Designing a minibinder against an anti-sigma factor antagonist

The target is an anti-sigma factor antagonist, or possibly one domain of it. Its site is a mostly helical surface where serines and nonpolar side chains lie alongside a few positive charges.

Target sequence: MKYTVEKTEKYVLFQLHEEKLTSITAPDLKTELVTLNAEGFNNIILNMTDVKYADSSGLSSILIGNRVCNNSGGLFVMCNVNDHVMKLLKISQLDTILTLLPTVEEGIDAVFLHEIQGDLEDEESAE

Starting minibinder, 71 residues: DEYNDEYEEELRDLIDRFAAAIASGDGSDDDDERYDVFEDAIDFLERIDNNGIDLDEDELAEFFSLMRALI

Co-folded model of the target and the binder:
Amino acid sequence: MKYTVEKTEKYVLFQLHEEKLTSITAPDLKTELVTLNAEGFNNIILNMTDVKYADSSGLSSILIGNRVCNNSGGLFVMCNVNDHVMKLLKISQLDTILTLLPTVEEGIDAVFLHEIQGDLEDEESAE
Amino acid sequence: DEYNDEYEEELRDLIDRFAAAIASGDGSDDDDERYDVFEDAIDFLERIDNNGIDLDEDELAEFFSLMRALI
């Protein structure tokens, strides 16, 4: 699976360089997202710029990435999703569950807002 | 018609599989069986969309409710 990863203090920028997110590539994506979360990266921005097609296996891997990030208190963001993949998300109603933003910059903004909200909630639940 | 009857039967089967997966699942992140049913459901949704199939609205609502509960 072709990809690039930029690790920062607050988030991982994950860019998938595959044109197809299907049963061939989806297991590798699932493994990488779970591994990054297990390493302590709770916020992942998935850049879909190069992805032209996805199927149910691809969506399954995305949902697993979303679940592990949310379970660790972080945010999973998808950016630059094309019309074909967006249609699949809409017919499956996953567009109401996933955080979908037009650009990576907006994804980064969403991560920082999420971190601010988390910090406020931690103060409220302090001993 | 008869073509829709086959799709309605498949929808009912998926609903039953979702309900069974919810009843047997413990909510763990490593429950791969839930994602197998989910993948079949997505493939089904693509087929009905591509073929312009109109299914029973109440059953579709149940389907999506169960799918959301599972994932």

The binder engages mainly through its second helix, with support from the third helix and the end of the chain. Each variant is compared with the incumbent, the best design so far. All structures and outcomes here come from computation, not experiment.

The first variant is E39M/I71Q. The binder's Glu39 lies against the target's Ser56, Ser57 and Ser60, hydrogen bonding to the last, while its terminal Ile71 touches the target's Leu63 and Ile97. The variant is a better predicted binder and becomes the incumbent, with both substitutions carried forward. Met39 stays against Ser56 and Ser57. Gln71 keeps Ile97 and adds hydrogen bonds to the target's Asn66 and the backbone of Leu63. These bonds may help, but neither substitution can be credited alone.

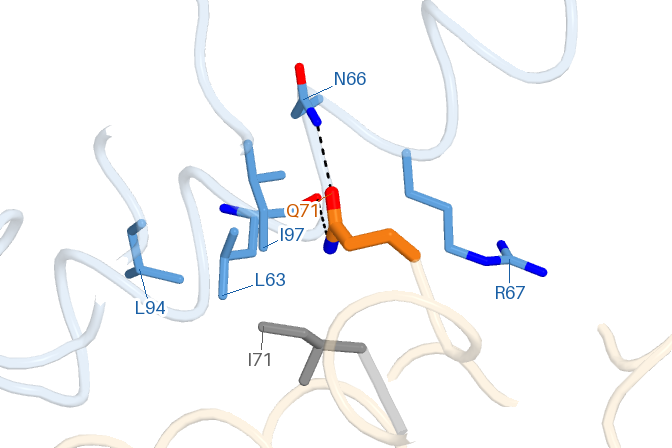
I71Q beside the target's Leu63, Asn66 and Ile97, with the old side chain gray, the new one orange and target residues blue. These views use one predicted model apiece and draw its polar contacts as dashes; the description keeps to bonds found in a majority of the models.

M39F/I42L changes the binder's Met39, on the serines, and Ile42, which sits among the target's Ser56, Leu59, Leu88, Ser92 and Leu94. It is predicted to bind far worse. Phe39 keeps the methionine's contacts, while Leu42 trades Leu88 and Ser92 for Ser60. The altered fit may matter, though such modest changes hardly explain so large a loss.

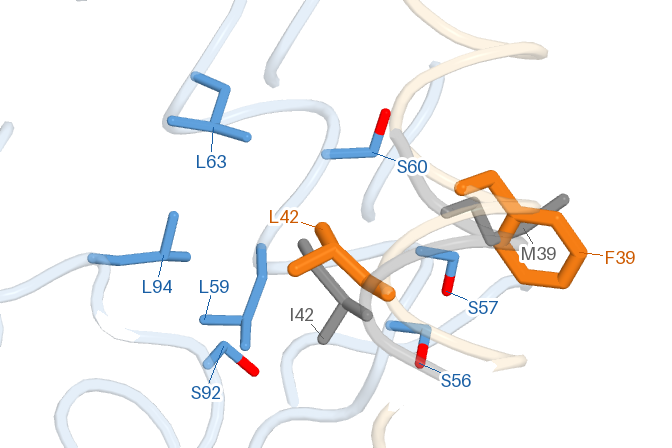
M39F and I42L with the target's Ser56, Ser57, Leu59, Ser60 and Leu94.

I42K/L70Y replaces the same isoleucine and the binder's Leu70, which only grazes the target's Arg67. The result is a far poorer predicted binder, with no reliable placement on the target. Burying a charged lysine among leucines is a likely cost, although the tyrosine may contribute.

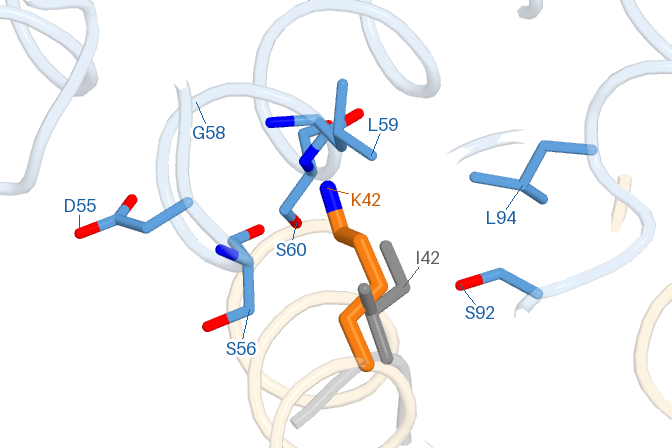
I42K, overlaid on the incumbent's pose, near the target's Ser56, Leu59 and Leu94.

I42F/Q71I pairs another change in that leucine-lined patch with removal of the glutamine bonded to the target's Asn66 and Leu63. Predicted binding is about the same, and the incumbent stays. Phe42 keeps the isoleucine's partners except Leu94, which the binder's Phe38 picks up, and Ile71 returns to Leu63 and Ile97. The patch seems able to accept a large nonpolar ring, though the two effects could be cancelling.

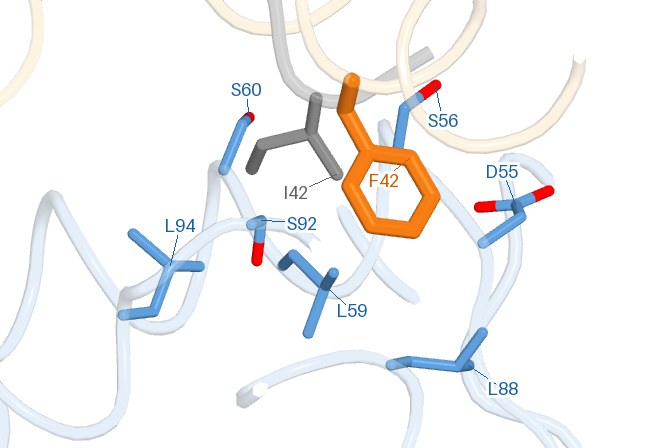
I42F among the target's Ser56, Leu59, Leu88 and Ser92.

In R34A/I42V, the binder gives up Ile42 and also Arg34, which rests against the target's Arg67 despite their like charges. This variant is predicted to bind much worse. Ala34 makes no lasting contact, and Val42 reaches only the target's Ser56 and Leu88. Lost packing at either position could outweigh any relief from charge repulsion.

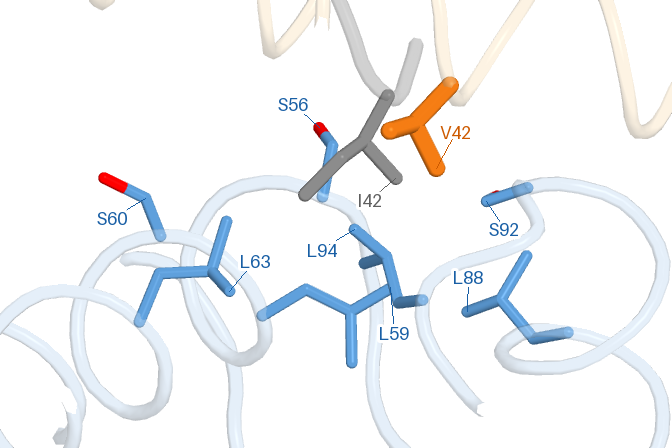
I42V with the target's Ser56, Leu59, Leu88 and Leu94.

M39H/Q71Y alters the binder's methionine on Ser56 and Ser57 and its glutamine beside Asn66 and Ile97. It is a much poorer predicted binder. The pose shifts, with His39 hydrogen bonding to the target's Ser56 and Tyr71 touching only Leu63, and the salt bridge from the binder's Asp32 to the target's Lys30 is lost. One or both rings may be hard to accommodate in the original orientation.

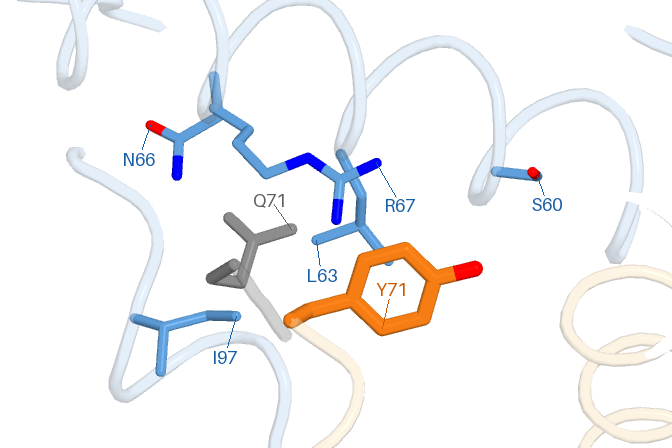
Q71Y near the target's Leu63, Asn66 and Ile97.

Y35L/F64R replaces two binder aromatics. Tyr35 covers the target's Lys30, Ser57, Ser60 and Ser61 and hydrogen bonds to the backbone of Ser57, while Phe64 leans on the target's Gln93. The pair is predicted to bind far worse, and no dependable complex emerges. Leucine lacks the tyrosine's reach and hydroxyl, and arginine puts a charge in place of a nonpolar ring; either could be responsible.

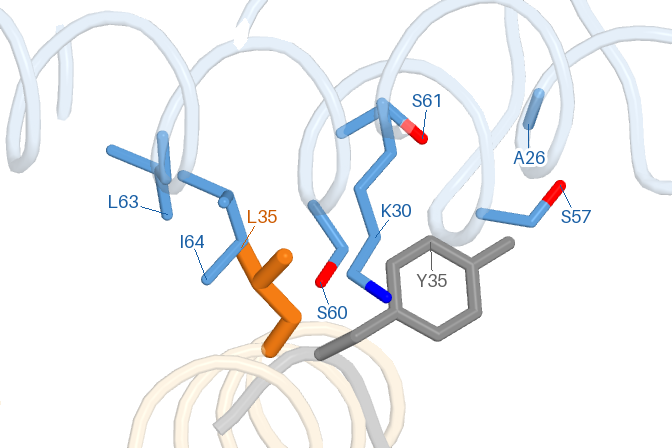
Y35L, overlaid on the incumbent's pose, with the target's Lys30, Ser57, Ser60 and Ser61.

M39E/F64Q restores glutamate against the target's serines and changes the ring that touches Gln93. The variant is a poorer predicted binder. Glu39 hydrogen bonds to the target's Ser57, and Gln64 keeps Gln93 while bonding to Thr96, but the binder's Tyr35 slips from Lys30, Ser60 and Ser61. New hydrogen bonds need not be a net gain, since polar groups give up water to make them.

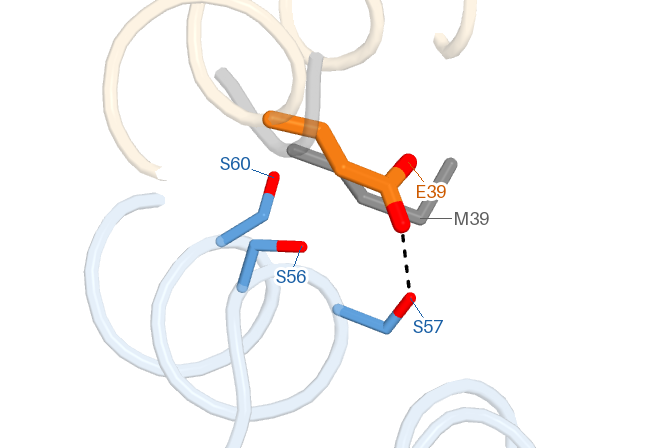
M39E beside the target's Ser56, Ser57 and Ser60.

D31E/F64R again takes the phenylalanine from Gln93 and lengthens the binder's Asp31, which touches the target's Ile64 and forms a salt bridge with Arg67. It is predicted to bind far worse, with no trustworthy pose. Both variants containing Arg64 behave this way, which casts suspicion on the arginine without clearing Glu31.

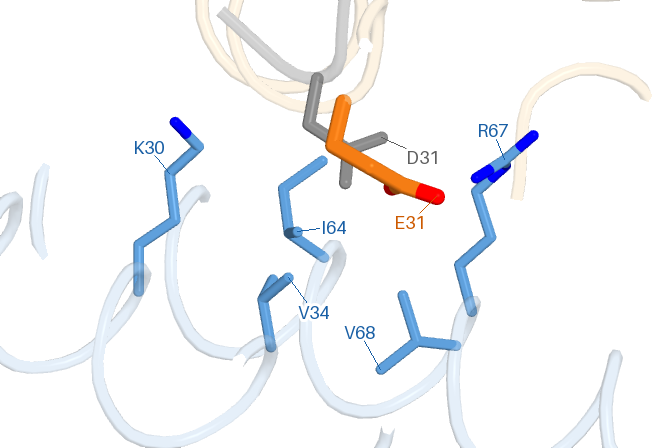
D31E, overlaid on the incumbent's pose, near the target's Val34, Ile64, Arg67 and Val68.

D32Q/I42R removes the binder's salt bridge to Lys30 along with the isoleucine among the target's leucines. This is a far poorer predicted binder, and its position on the target is uncertain. As with lysine, a charge at 42 probably suits the nonpolar surroundings badly, and losing the salt bridge may add to the cost.

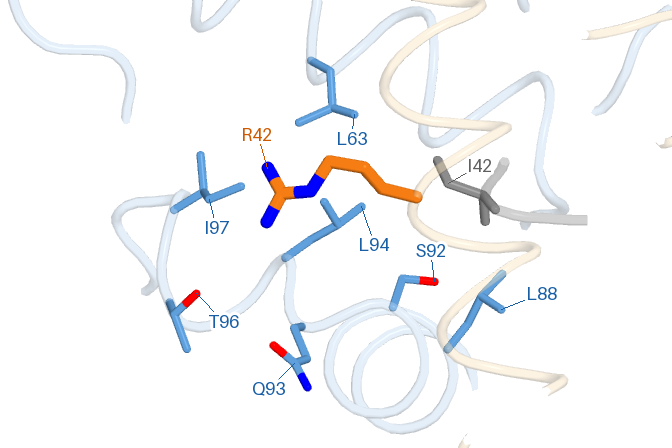
I42R, overlaid on the incumbent's pose, with the target's Leu88, Ser92 and Leu94.

M39Y/L45W enlarges the binder's Met39, on Ser56 and Ser57, and Leu45, which rests on the target's Ser92. The variant is predicted to bind much worse and finds no convincing pose. Crowding is plausible, since both rings face small serines that the existing side chains already reach.

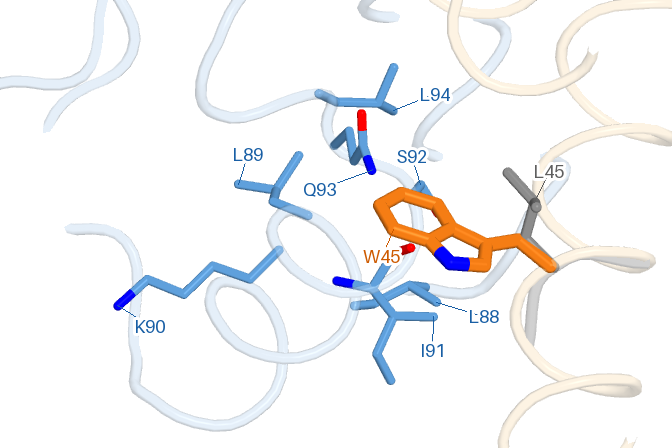
L45W, overlaid on the incumbent's pose, near the target's Leu88, Ile91 and Ser92.

D31Q/Y35D changes the binder's aspartate paired with Arg67 and its tyrosine spanning Lys30 and the serines. It makes a far poorer predicted binder. Gln31 hydrogen bonds to the target's Arg67, and Asp35 forms a salt bridge with Lys30, but the binder's Asp32 loses its own. The charge pair has merely moved, while the tyrosine's broad coverage is gone, which probably contributes to the drop.

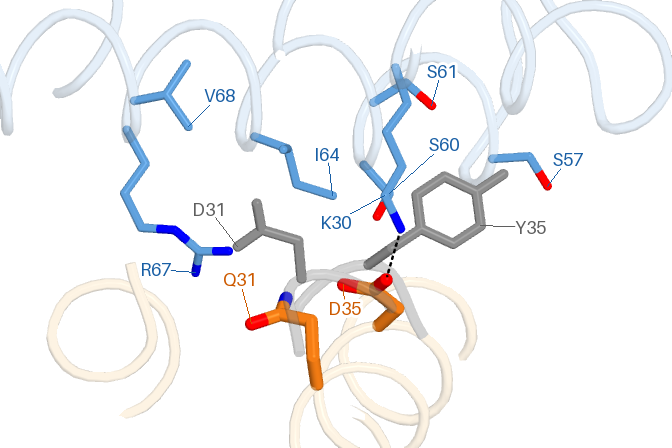
D31Q and Y35D with the target's Lys30, Ser57, Ser60, Ile64 and Arg67.

Y35N/F64T shrinks that tyrosine and the phenylalanine on the target's Gln93. It is predicted to bind worse. Asn35 keeps a backbone hydrogen bond to the target's Ser60 and touches Ile64 but leaves Lys30, Ser57 and Ser61, while Thr64 scarcely reaches Gln93. The smaller side chains presumably bury less surface.

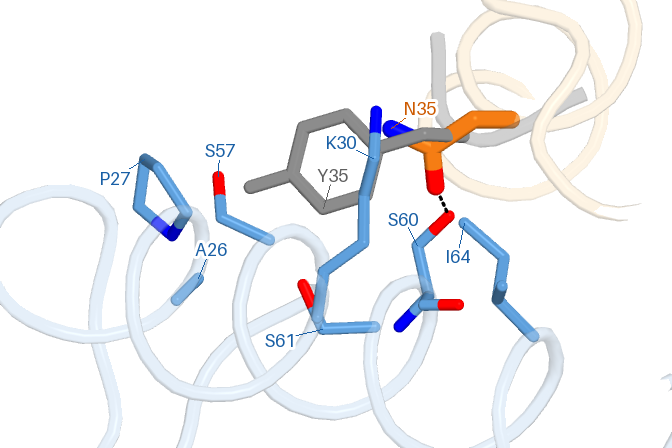
Y35N near the target's Lys30, Ser57, Ser60 and Ile64.

I15M/M39E combines a first-helix position that has no lasting target contact with the methionine on the serines. Predicted binding is essentially unchanged, and neither substitution is kept. Met15 stays clear of the target, Glu39 again bonds to Ser57, and the binder's Tyr35 slips much as it does in M39E/F64Q. Unless Met15 compensates indirectly, glutamate and methionine are about equivalent at 39, which points to F64Q as the liability in that earlier pair.

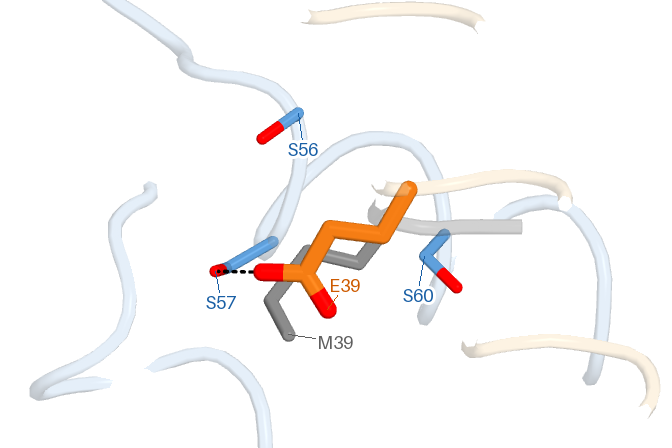
M39E with the target's Ser56, Ser57 and Ser60.

R34K/Q71R changes the binder's arginine against Arg67 and its glutamine bonded to Asn66 and Leu63. The variant is a much poorer predicted binder and has no well-defined pose. An extra positive charge near the target's Arg67 may be repelled, and lysine lacks the flat group that lets arginines stack.

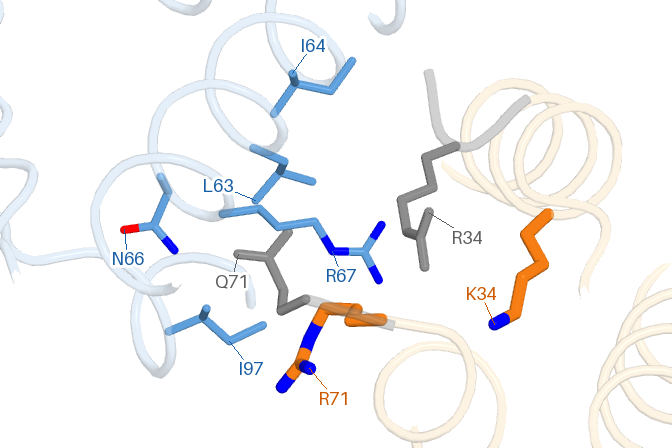
R34K and Q71R around the target's Leu63, Asn66 and Arg67.

D31L/I48G replaces the binder's Asp31, which touches Ile64 and pairs with Arg67, and Ile48, which has no lasting target contact. It is predicted to bind better and becomes the incumbent, carrying both substitutions. Leu31 gives up the salt bridge and nestles against the target's Val34, Ile64 and Val68, while the binder's Phe64 gains the target's Ser92. Covering this nonpolar patch is the likeliest benefit. Gly48 makes no steady contact, though an indirect effect is possible.

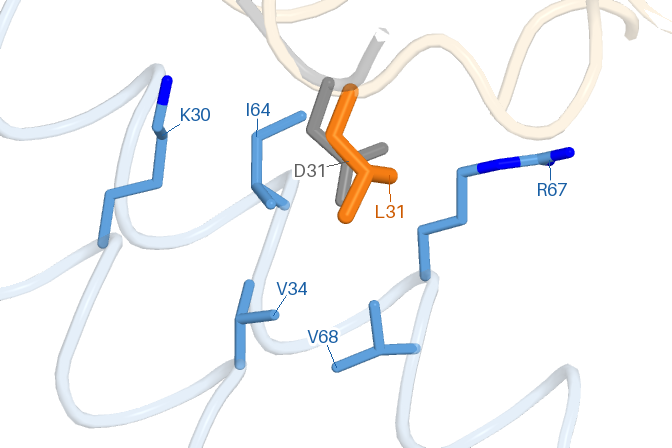
D31L among the target's Val34, Ile64, Arg67 and Val68.

L31Q/I42A changes that leucine and the isoleucine lying against the target's Leu59, Leu88 and Leu94. It is predicted to bind far worse, without a credible docked structure. Glutamine is polar and alanine very short, so both nonpolar patches probably lose their cover together.

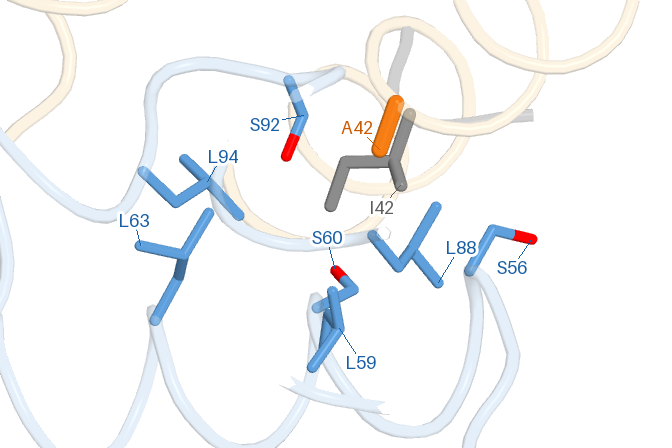
I42A, overlaid on the incumbent's pose, with the target's Leu59, Leu88 and Leu94.

V37L/E46V alters the binder's Val37, which has no persistent target contact, and Glu46, which lies on the target's Leu88. This variant is a better predicted binder, and both substitutions pass into the new incumbent. Leu37 stays off the target and Val46 keeps Leu88, while the binder's Phe38 and Ile42 shed some packing. Valine may suit a leucine neighbour better than a charged glutamate does, but the contacts alone do not explain the gain.

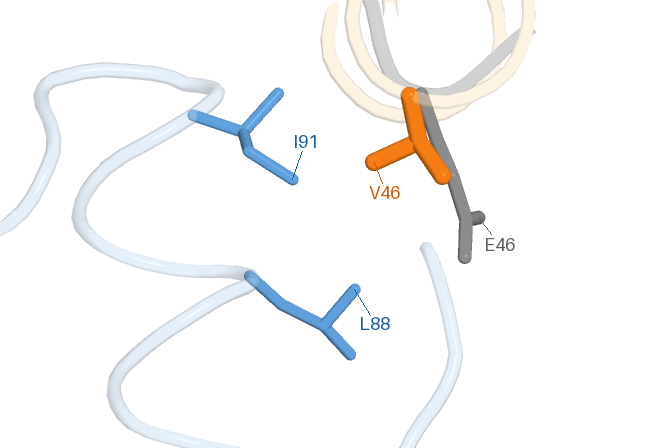
E46V beside the target's Leu88 and Ile91.

L45F/Q71M replaces the binder's Leu45, on Ser92, and Gln71, which now touches the target's Ile97 and makes a backbone hydrogen bond to Arg67. It is predicted to bind much worse. Phe45 moves to the target's Leu88 and Ile91, Met71 holds no steady contact, and the binder's Met39 loses its backbone bond to Ser60. The larger ring may disturb how the helix sits, or the detached chain end may be the cost.

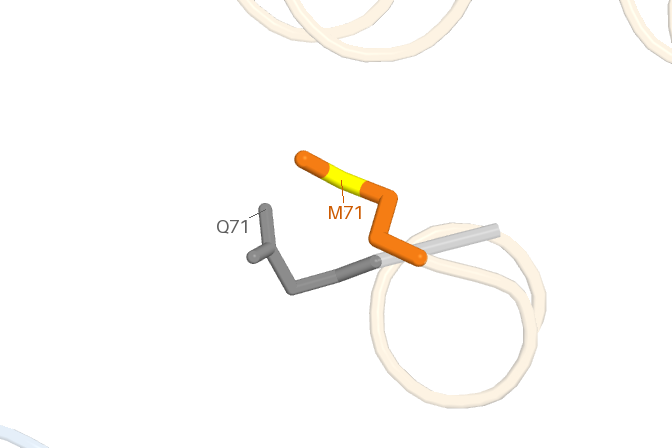
Q71M, with the earlier binder overlaid on the variant's pose and no target residue near enough to draw.

The best design overall is D31L/V37L/E39M/E46V/I48G/I71Q. It is a far better predicted binder than the start, and its interface is modelled with confidence.

Final sequence: DEYNDEYEEELRDLIDRFAAAIASGDGSDDLDERYDLFMDAIDFLVRGDNNGIDLDEDELAEFFSLMRALQ

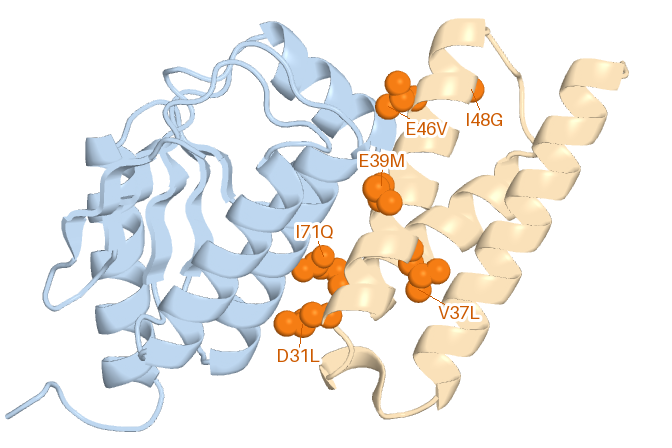
The final complex, with the target pale blue, the binder pale orange and the side chains that differ from the start as orange spheres.

The predictions favor a binder helix that covers the target's nonpolar patches, though substitutions come in pairs and individual preferences remain inferences. They favor leucine at binder position 31 against the target's Val34, Ile64 and Val68, and a sizeable nonpolar residue at 42 against Leu59 and Leu94. Isoleucine serves there and phenylalanine appears tolerated, although the leucine variant fares badly. Valine at 46, on the target's Leu88, is also part of an improved design.

Between the patches, the predictions favor tyrosine at binder position 35 across the target's Lys30 and nearby serines, and a flexible methionine or glutamate at 39. Around them, the best design keeps the binder's Asp32 paired with Lys30, Arg34 against Arg67, Phe38 on Leu63, Leu45 on Ser92, Phe64 on Ser92 and Gln93, and Gln71 by Arg67 and Ile97. On this evidence, the things to avoid are positive or small side chains at 42, rings at 39 or 45, polar replacements at 64, arginine at 71, and trading the tyrosine at 35 for something smaller.